# Shaping a minibinder for a chitin-binding domain

A tryptophan lies in a loop of the chitin-binding type-2 domain-containing protein from Papilio machaon, offering its broad ring to a binder. Around it spread hydrophobic side chains, accessible backbone and a few charges.

Target sequence: MFCAEQAVSSAECKTQYGFFASPLATRSDCGKYRMCVEGKAFEMECAMGLAFNPETGRCDWPDLVPSCSAEEFLGFKCPPGTYDEFGKAYVVNFSIQGSCHYFFSCMEGVARLLVCDRGFAFDASVNRCVDATKVQCQEG

Starting design, an 88-residue minibinder: GESELSRILRKAFRNAFEQFRAYARYRNDYTDYDFDEEYEAREFFEYFKKNFMKHFSKKFIRRMLRNLLEELGGDEREFARYLLRFLR

Here is the predicted structure of the unmutated complex.
Amino acid sequence: MFCAEQAVSSAECKTQYGFFASPLATRSDCGKYRMCVEGKAFEMECAMGLAFNPETGRCDWPDLVPSCSAEEFLGFKCPPGTYDEFGKAYVVNFSIQGSCHYFFSCMEGVARLLVCDRGFAFDASVNRCVDATKVQCQEG
Amino acid sequence: GESELSRILRKAFRNAFEQFRAYARYRNDYTDYDFDEEYEAREFFEYFKKNFMKHFSKKFIRRMLRNLLEELGGDEREFARYLLRFLR
């Protein structure tokens, strides 16, 4: 009788190959998934702020993932949408205390977590990423 | 088999690429620069490290990406080249 290294549970992988939601996933923790290769499960995570969509087998914005509560997952709720004089929605960004690089983008009440490229930091006074040397970072 | 492993890893690469695309499409909405090849997607490195480098050796990942370059075109090919430079 051989040891536990041969005991890859079929309950961890429903098929030999594929992408599946993590069994630890919840509506508020939707970024985890599994990649199955020859029945062995590899625990994976979507990029920060993205959620795994079990219907497509891909990571996407949490507001596009029915099994996910974007507000609970992101820990942020957008205010009501903002509109110009013709009724066209526009984006409003919100800085995150303790982060120089992440911010929430709100459009029509929908939040998405975005991040500045390397070398750039989010400047709340102009609501966009600028050269990091122009921003006093409070990130620890 | 090896061909099945290559197929699933290609799908994993495409998932990484689509996440890169998701972030990149909003750059002009919140930055004062245009997207280009010097884009250093901080989150894509952390995603790649957490999901691939944790499970597979750097040498294996580089070989996978080189093999994919033979099949890829357009933006996917450029993304694979970016990852290869990042993993040097």
């Amino acid at each position: 009788m051989f040891c536990a290294e041969q005991a890859v549970s079929s309950a961890e992988c429903k098929t030999q190959y594929g992408f599946f939601a993590s069994p630890l996933a919840t509506r508020s923790d939707c970024g985890k998934y599994r990649m199955c290769v020859e029945g062995k499960a590899f625990e994976m995570e979507c990029a920060m702020g993205l959620a795994f969509n079990p219907e497509t087998g891909r990571c996407d914005w949490p507001d596009l993932v029915p099994s996910c509560s974007a507000e609970e997952f992101l820990g942020f709720k957008c205010p009501p949408g903002t509109y110009d004089e013709f009724g066209k929605a526009y984006v409003v960004n919100f800085s995150i205390q303790g982060s120089c690089h992440y911010f929430f983008s709100c459009m029509e009440g929908v939040a998405r977590l975005l991040v500045c490229d390397r070398g750039f930091a989010f400047d709340a006074s102009v609501n966009r990423c600028v050269d990091a040397t122009k921003v006093q970072c409070q990130e620890g | 088999g090896e061909s099945e492993l290559s197929r699933i890893l290609r799908k994993a690469f495409r998932n990484a690429f689509e996440q890169f695309r998701a972030y990149a499409r909003y750059r002009n909405d919140y930055t004062d620069y245009d997207f280009d090849e010097e884009y250093e997607a901080r989150e894509f490195f952390e995603y790649f490290k957490k999901n691939f480098m944790k499970h597979f050796s750097k040498k294996f990942i580089r070989r996978m990406l080189r093999n994919l370059l033979e099949e890829l075109g357009g933006d996917e090919r450029e993304f694979a080249r970016y990852l290869l430079r990042f993993l040097r």

All structures and outcomes here were computed, and none was tested in the laboratory. Each trial mutated the binder, starting from the best design so far, and only predicted improvements were carried forward.

## Trial 1: Y to T at position 39

Y39, in the binder's second helix, packed against target D117. Substituting threonine disfavored predicted binding. T39 still touched D117, but contacts shifted along the first helix, suggesting that the larger ring had helped seat the binder.

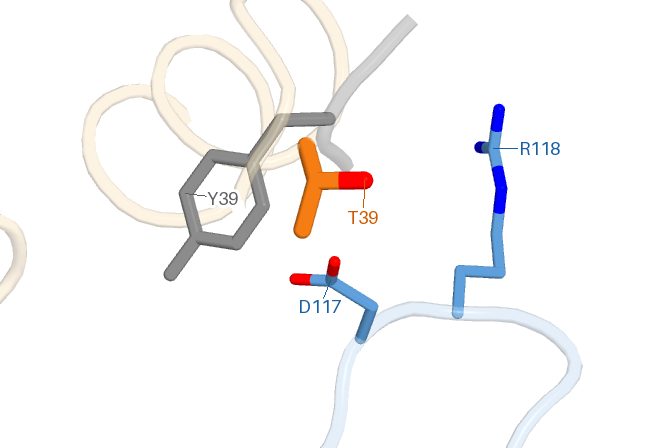
Y to T at position 39 near target D117 and R118, with the old side chain gray, the new orange and the target's residues blue. These views use one predicted model apiece and draw its polar contacts as dashes; the description keeps to bonds found in a majority of the models.

## Trial 2: Y to K at position 39

Lysine next replaced the same ring beside target D117. This variant was a worse predicted binder than the best design so far. K39 lay against target R118 instead of pairing with D117, probably a poor exchange of aromatic packing for a like-charged neighbor.

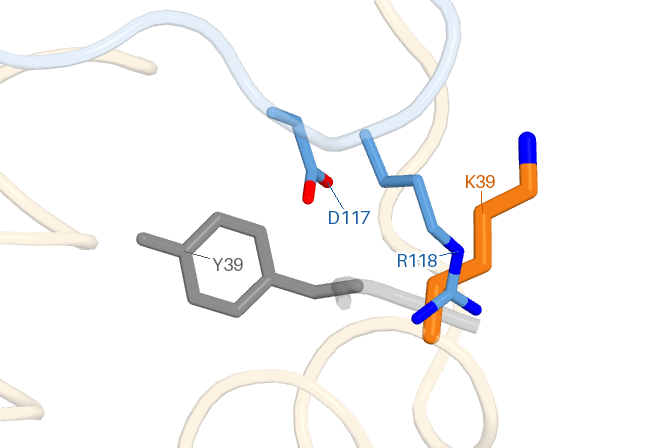
Y to K at position 39 near target D117 and R118.

## Trial 3: G to K at position 1, Y to W at 26, H to F at 55

The binder's terminal G1 grazed target Y17, and first-helix Y26 rested on target W61 and L114. Loop residue H55 touched target F42 and hydrogen-bonded to the target backbone at E43. When all three were mutated, predicted binding weakened sharply. No reliable pose emerged, so the cause remained unclear.

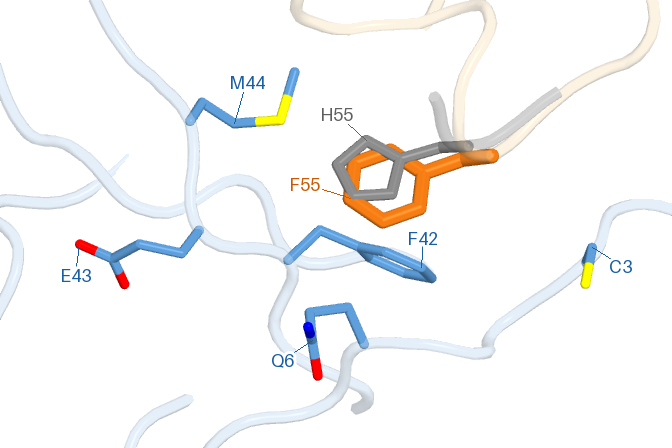
H to F at position 55 near target F42, E43 and M44.

## Trial 4: I to S at position 8, N to Y at 15, Q to L at 19

In the first helix, I8 covered target Y17, G18 and F19, while N15 and Q19 hydrogen-bonded to the target backbone at C59 and A47, respectively. With these mutations, modelled binding got much worse. The pose became uncertain. Serine offers little hydrophobic surface and leucine has no side-chain hydrogen bonding, but no single mutation could be blamed.

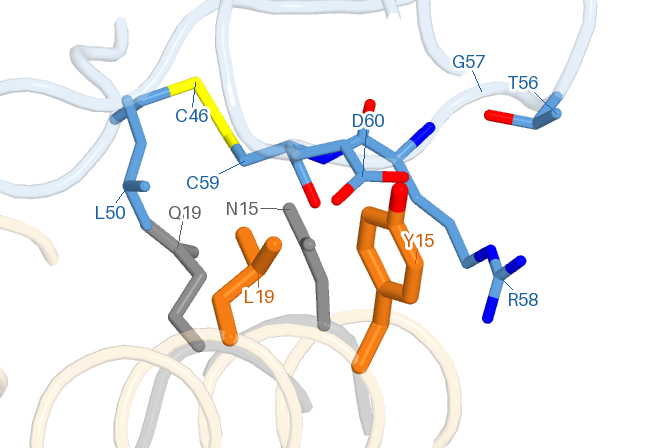
N to Y at position 15 and Q to L at 19, laid onto the earlier pose, near target C46, L50, R58 and C59.

## Trial 5: I to Q at position 8

Here only I8, on the target's Y17–F19 strand, was changed. On this prediction, glutamine made binding weaker. Q8 kept target Y17 and reached V37 and the E38 backbone, but left G18 and F19. This aromatic patch apparently preferred a hydrophobic partner.

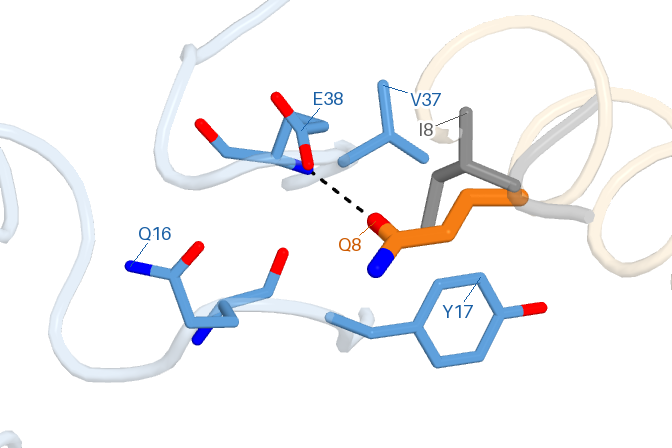
I to Q at position 8, with the old binder laid onto the new pose, near target Y17, V37 and E38.

## Trial 6: N to H at position 51

Second-helix N51 packed against target M44 and E45 and hydrogen-bonded to the E45 backbone. With histidine, predicted affinity fell far below that of the best design so far. H51 retained only the E45 packing; its ring probably could not reproduce the small amide's bonding geometry.

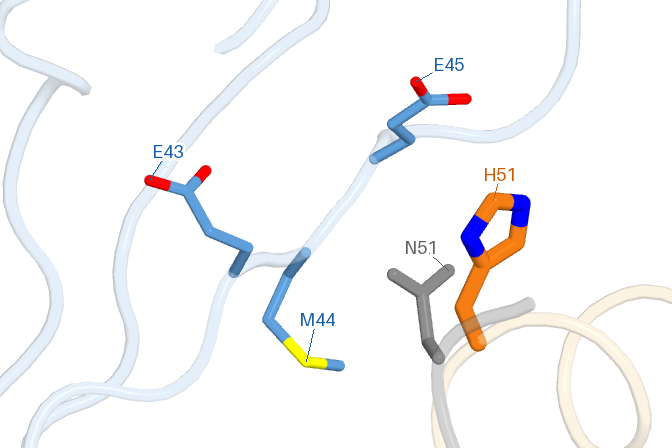
N to H at position 51 near target E43, M44 and E45.

## Trial 7: N to K at position 51

Lysine was then tried in place of the asparagine bonded to target E45. This mutation strongly disfavored predicted binding. The model found no dependable pose. Both replacements suggested that a precise backbone hydrogen bond mattered more here than an opposite charge near the glutamate.

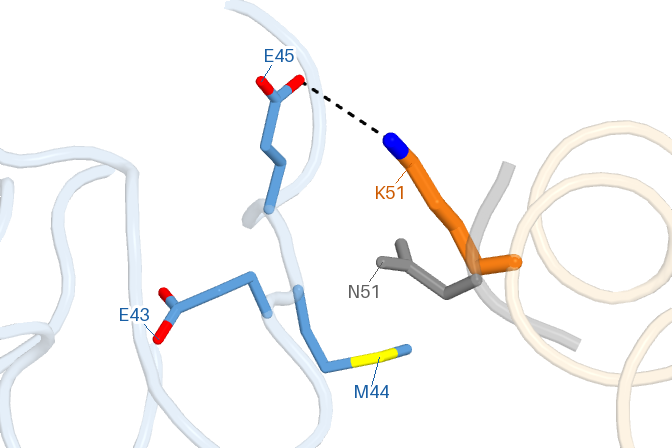
N to K at position 51 near target E43, M44 and E45.

## Trial 8: Y to N at position 26, E to Q at 40, H to N at 55

Y26 lay on target W61 and L114, second-helix E40 had no lasting contact, and H55 engaged target F42 and the E43 backbone. The variant was a far worse predicted binder. N26 kept W61 and hydrogen-bonded to target R112 but lost L114, while N55 kept only F42. Lost aromatic packing was one plausible cause, although it was not isolated.

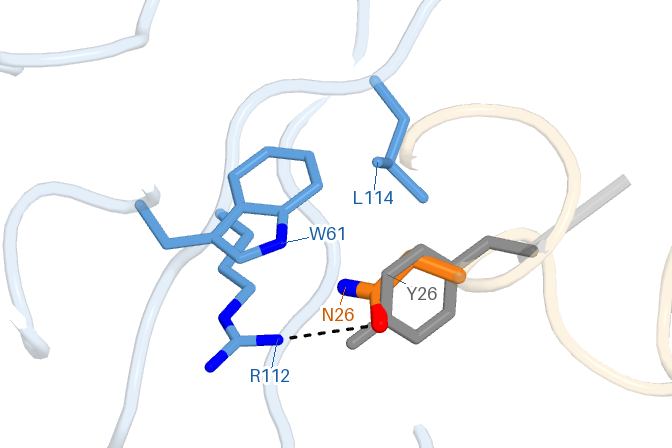
Y to N at position 26 near target W61, R112 and L114.

## Trial 9: Y to K at position 30

Y30, in the first helix, made no consistent target contact. When lysine was introduced, predicted binding weakened. K30 reached target V91 and M107, hydrophobic neighbors that probably suited its charge poorly, and binder N15 lost its backbone hydrogen bond.

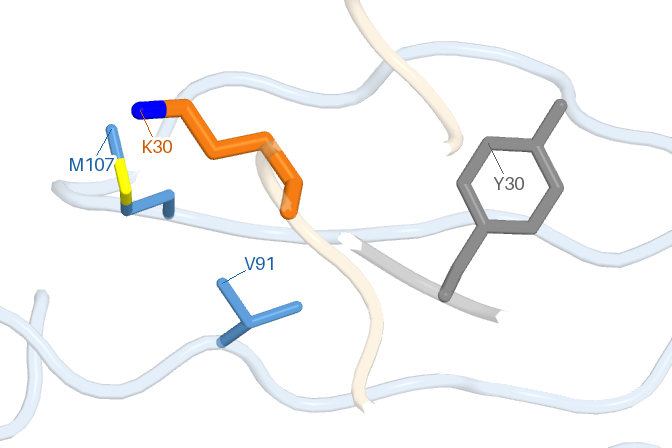
Y to K at position 30, with the old binder laid onto the new pose, near target V91 and M107.

## Trial 10: Y to Q at position 47

Second-helix Y47 packed against target C46 and A47 and hydrogen-bonded to target Y33. With glutamine, modelled binding got better, and the mutation was kept. Q47 preserved the packing and exchanged the Y33 bond for one to the target's E45 backbone. A second amide beside binder N51 seemingly suited this accessible strand.

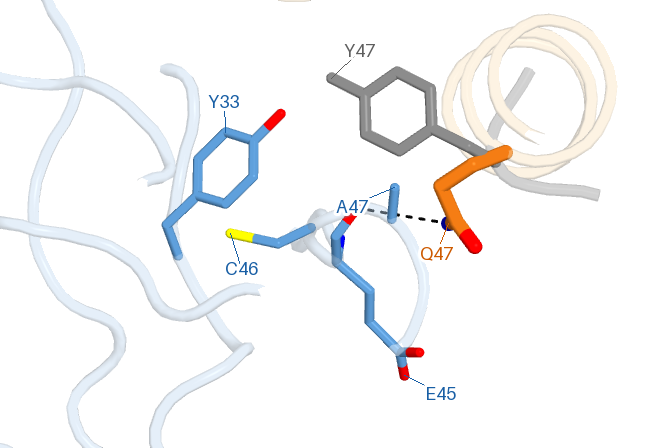
Y to Q at position 47 near target Y33, E45, C46 and A47.

## Trial 11: K to E at position 11

First-helix K11 leaned on target F19. On this prediction, glutamate made binding stronger, so it joined Q47. E11 also touched F19, and binder Y23 and E43 gained contact with target M48. The local contacts did not explain the benefit of reversing the charge.

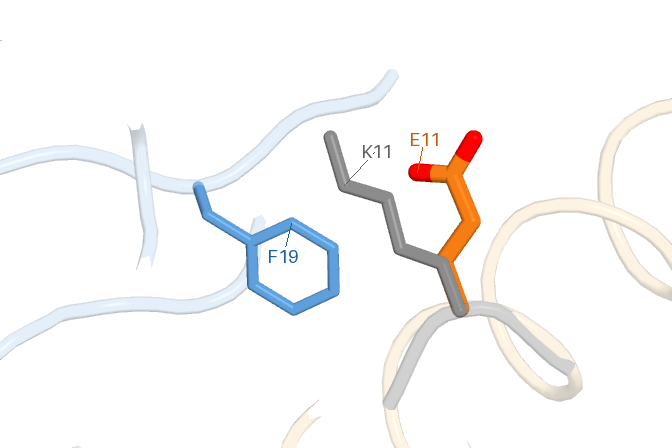
K to E at position 11 beside target F19.

## Trial 12: T to A at position 31, K to R at 50, H to N at 55

Loop residue T31 and second-helix K50 had no steady target partners at this stage, while H55 still engaged target F42 and the E43 backbone. Predicted affinity improved, and all three mutations were carried forward. A31 and R50 stayed unengaged, and N55 kept F42 without the hydrogen bond. The gain had no evident source, but N55 was tolerated in this setting, making it a less likely culprit in trial 8.

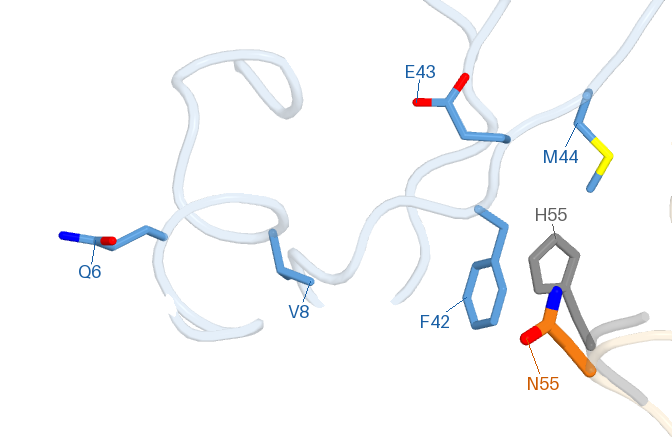
H to N at position 55 near target F42, E43 and M44.

## Trial 13: L to Q at position 5, R to M at 27, F to D at 44

In the first helix, L5 brushed target Y17 and V37, and R27 brushed target L114 and V115. Second-helix F44 covered target A47 and M48. Together, the mutations strongly disfavored predicted binding. Q5 met target F2 and V37, and M27 met target F103 and L114, but D44 only grazed A47. Replacing hydrophobic cover with a charge may have contributed.

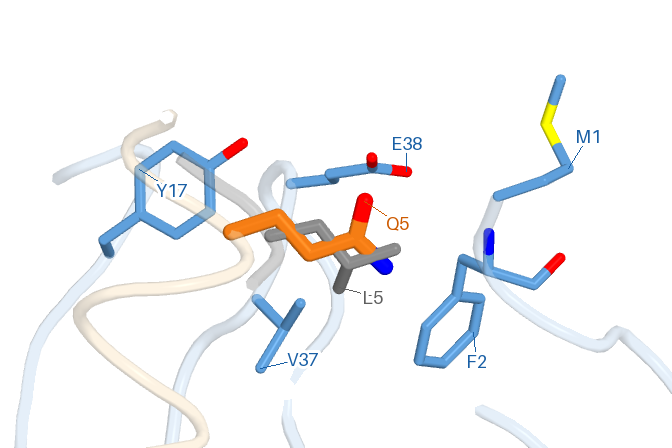
L to Q at position 5 near target F2, Y17 and V37.

## Trial 14: Y to L at position 30, D to E at 36, F to H at 56

By now Y30 packed against target V91 and M107. In the binder's loops, D36 formed a backbone hydrogen bond with target D117 and a salt bridge with R118, while F56 covered target M35 and F42. The variant was a much worse predicted binder. L30 kept only V91, and both E36 and H56 disengaged. Any of these losses could have mattered.

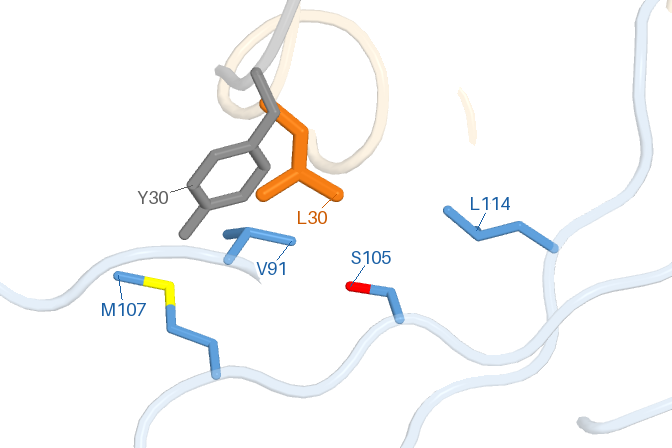
Y to L at position 30 near target V91, S105, M107 and L114.

## Trial 15: Y to I at position 23

First-helix Y23 sat among target M48, W61 and L114 and hydrogen-bonded to the target's V115 backbone. When isoleucine was introduced, predicted binding weakened greatly. I23 touched only target L50 and W61, and binder E43 and F44 also lost M48. The pocket appeared to need tyrosine's reach and hydroxyl as well as hydrophobicity.

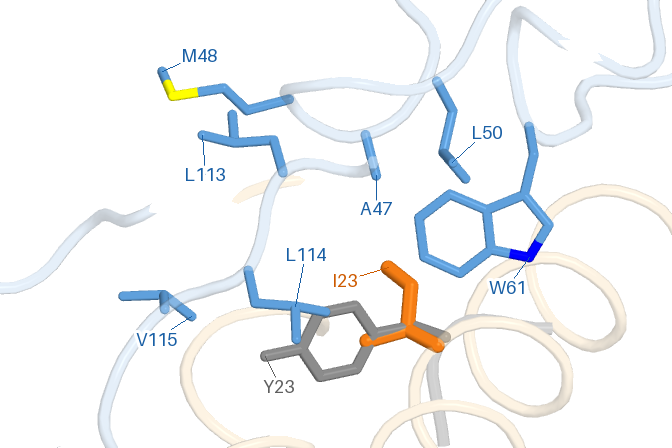
Y to I at position 23 near target M48, L50, W61, L114 and V115.

## Trial 16: N to Y at position 15

N15 now only skimmed target F19, G57 and R58. With tyrosine, modelled binding got far worse. Y15 packed against target Y33 and hydrogen-bonded along the target backbone from G57 to C59, yet binder I8 lost target G18, and binder Y23 and F44 lost M48. The bulky ring may have gained its contacts by displacing more valuable ones, a possible factor in trial 4 too.

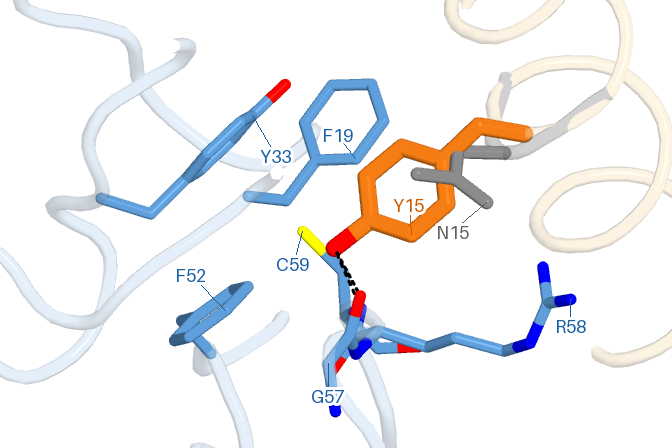
N to Y at position 15 near target Y33, G57, R58 and C59.

## Trial 17: D to E at position 36

D36, which held target D117 and R118, was mutated alone. On this prediction, glutamate made binding weaker. E36 lost both the hydrogen bond and the salt bridge despite its unchanged charge, so side-chain length probably mattered. The drop was smaller than in trial 14, suggesting that the other mutations there added to the damage.

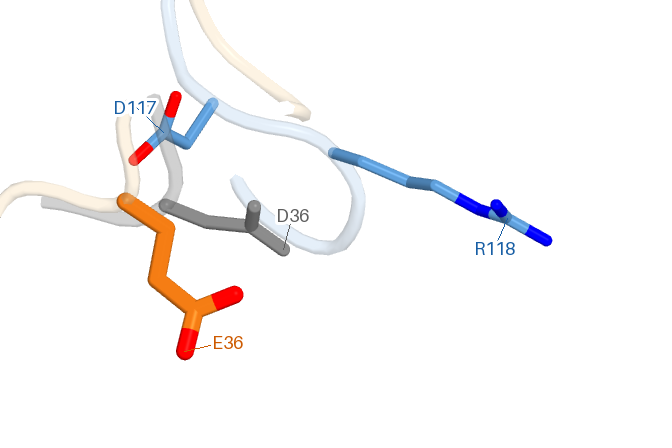
D to E at position 36 near target D117 and R118.

## The best design and what the target wants

The best design came from trial 12. It carried E11, A31, Q47, R50 and N55, and was predicted to bind far better than the start, with a confidently modelled interface.

Final design: GESELSRILREAFRNAFEQFRAYARYRNDYADYDFDEEYEAREFFEQFKRNFMKNFSKKFIRRMLRNLLEELGGDEREFARYLLRFLR

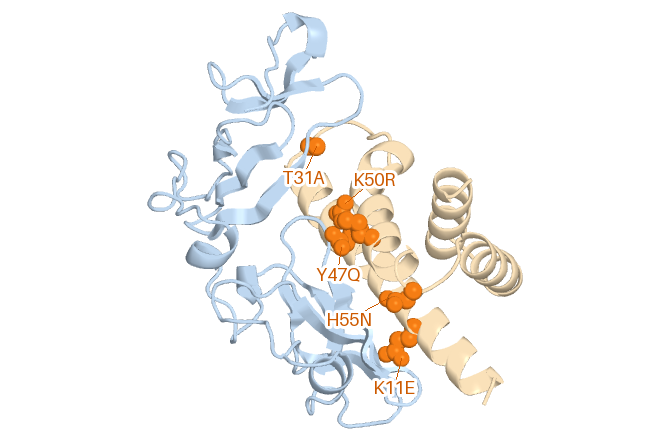
The final complex, with the target pale blue, the binder pale orange and the side chains that differ from the start as orange spheres.

The predictions favored a hydrophobic side chain at binder position 8, over target Y17 and F19, and tyrosine at 23, spanning the target's M48–W61–L114 pocket. Tyrosine was also preferred at 30 and 39. The aromatic binder residues Y26, F44 and F56 covered further hydrophobic surface, though they were changed only in combinations.

Polar positions called for a precise fit. The models favored glutamine at 47 and asparagine at 51 for the target's E45 backbone, aspartate at 36 for target D117 and R118, and glutamate over lysine at 11. Binder Q19 supplied another backbone hydrogen bond, to target A47.

The predictions argued against polar or charged groups on the hydrophobic patches, a bulky ring at 15, and longer side chains at 36 or 51. New contacts were no guarantee of better predicted binding when established ones slipped away.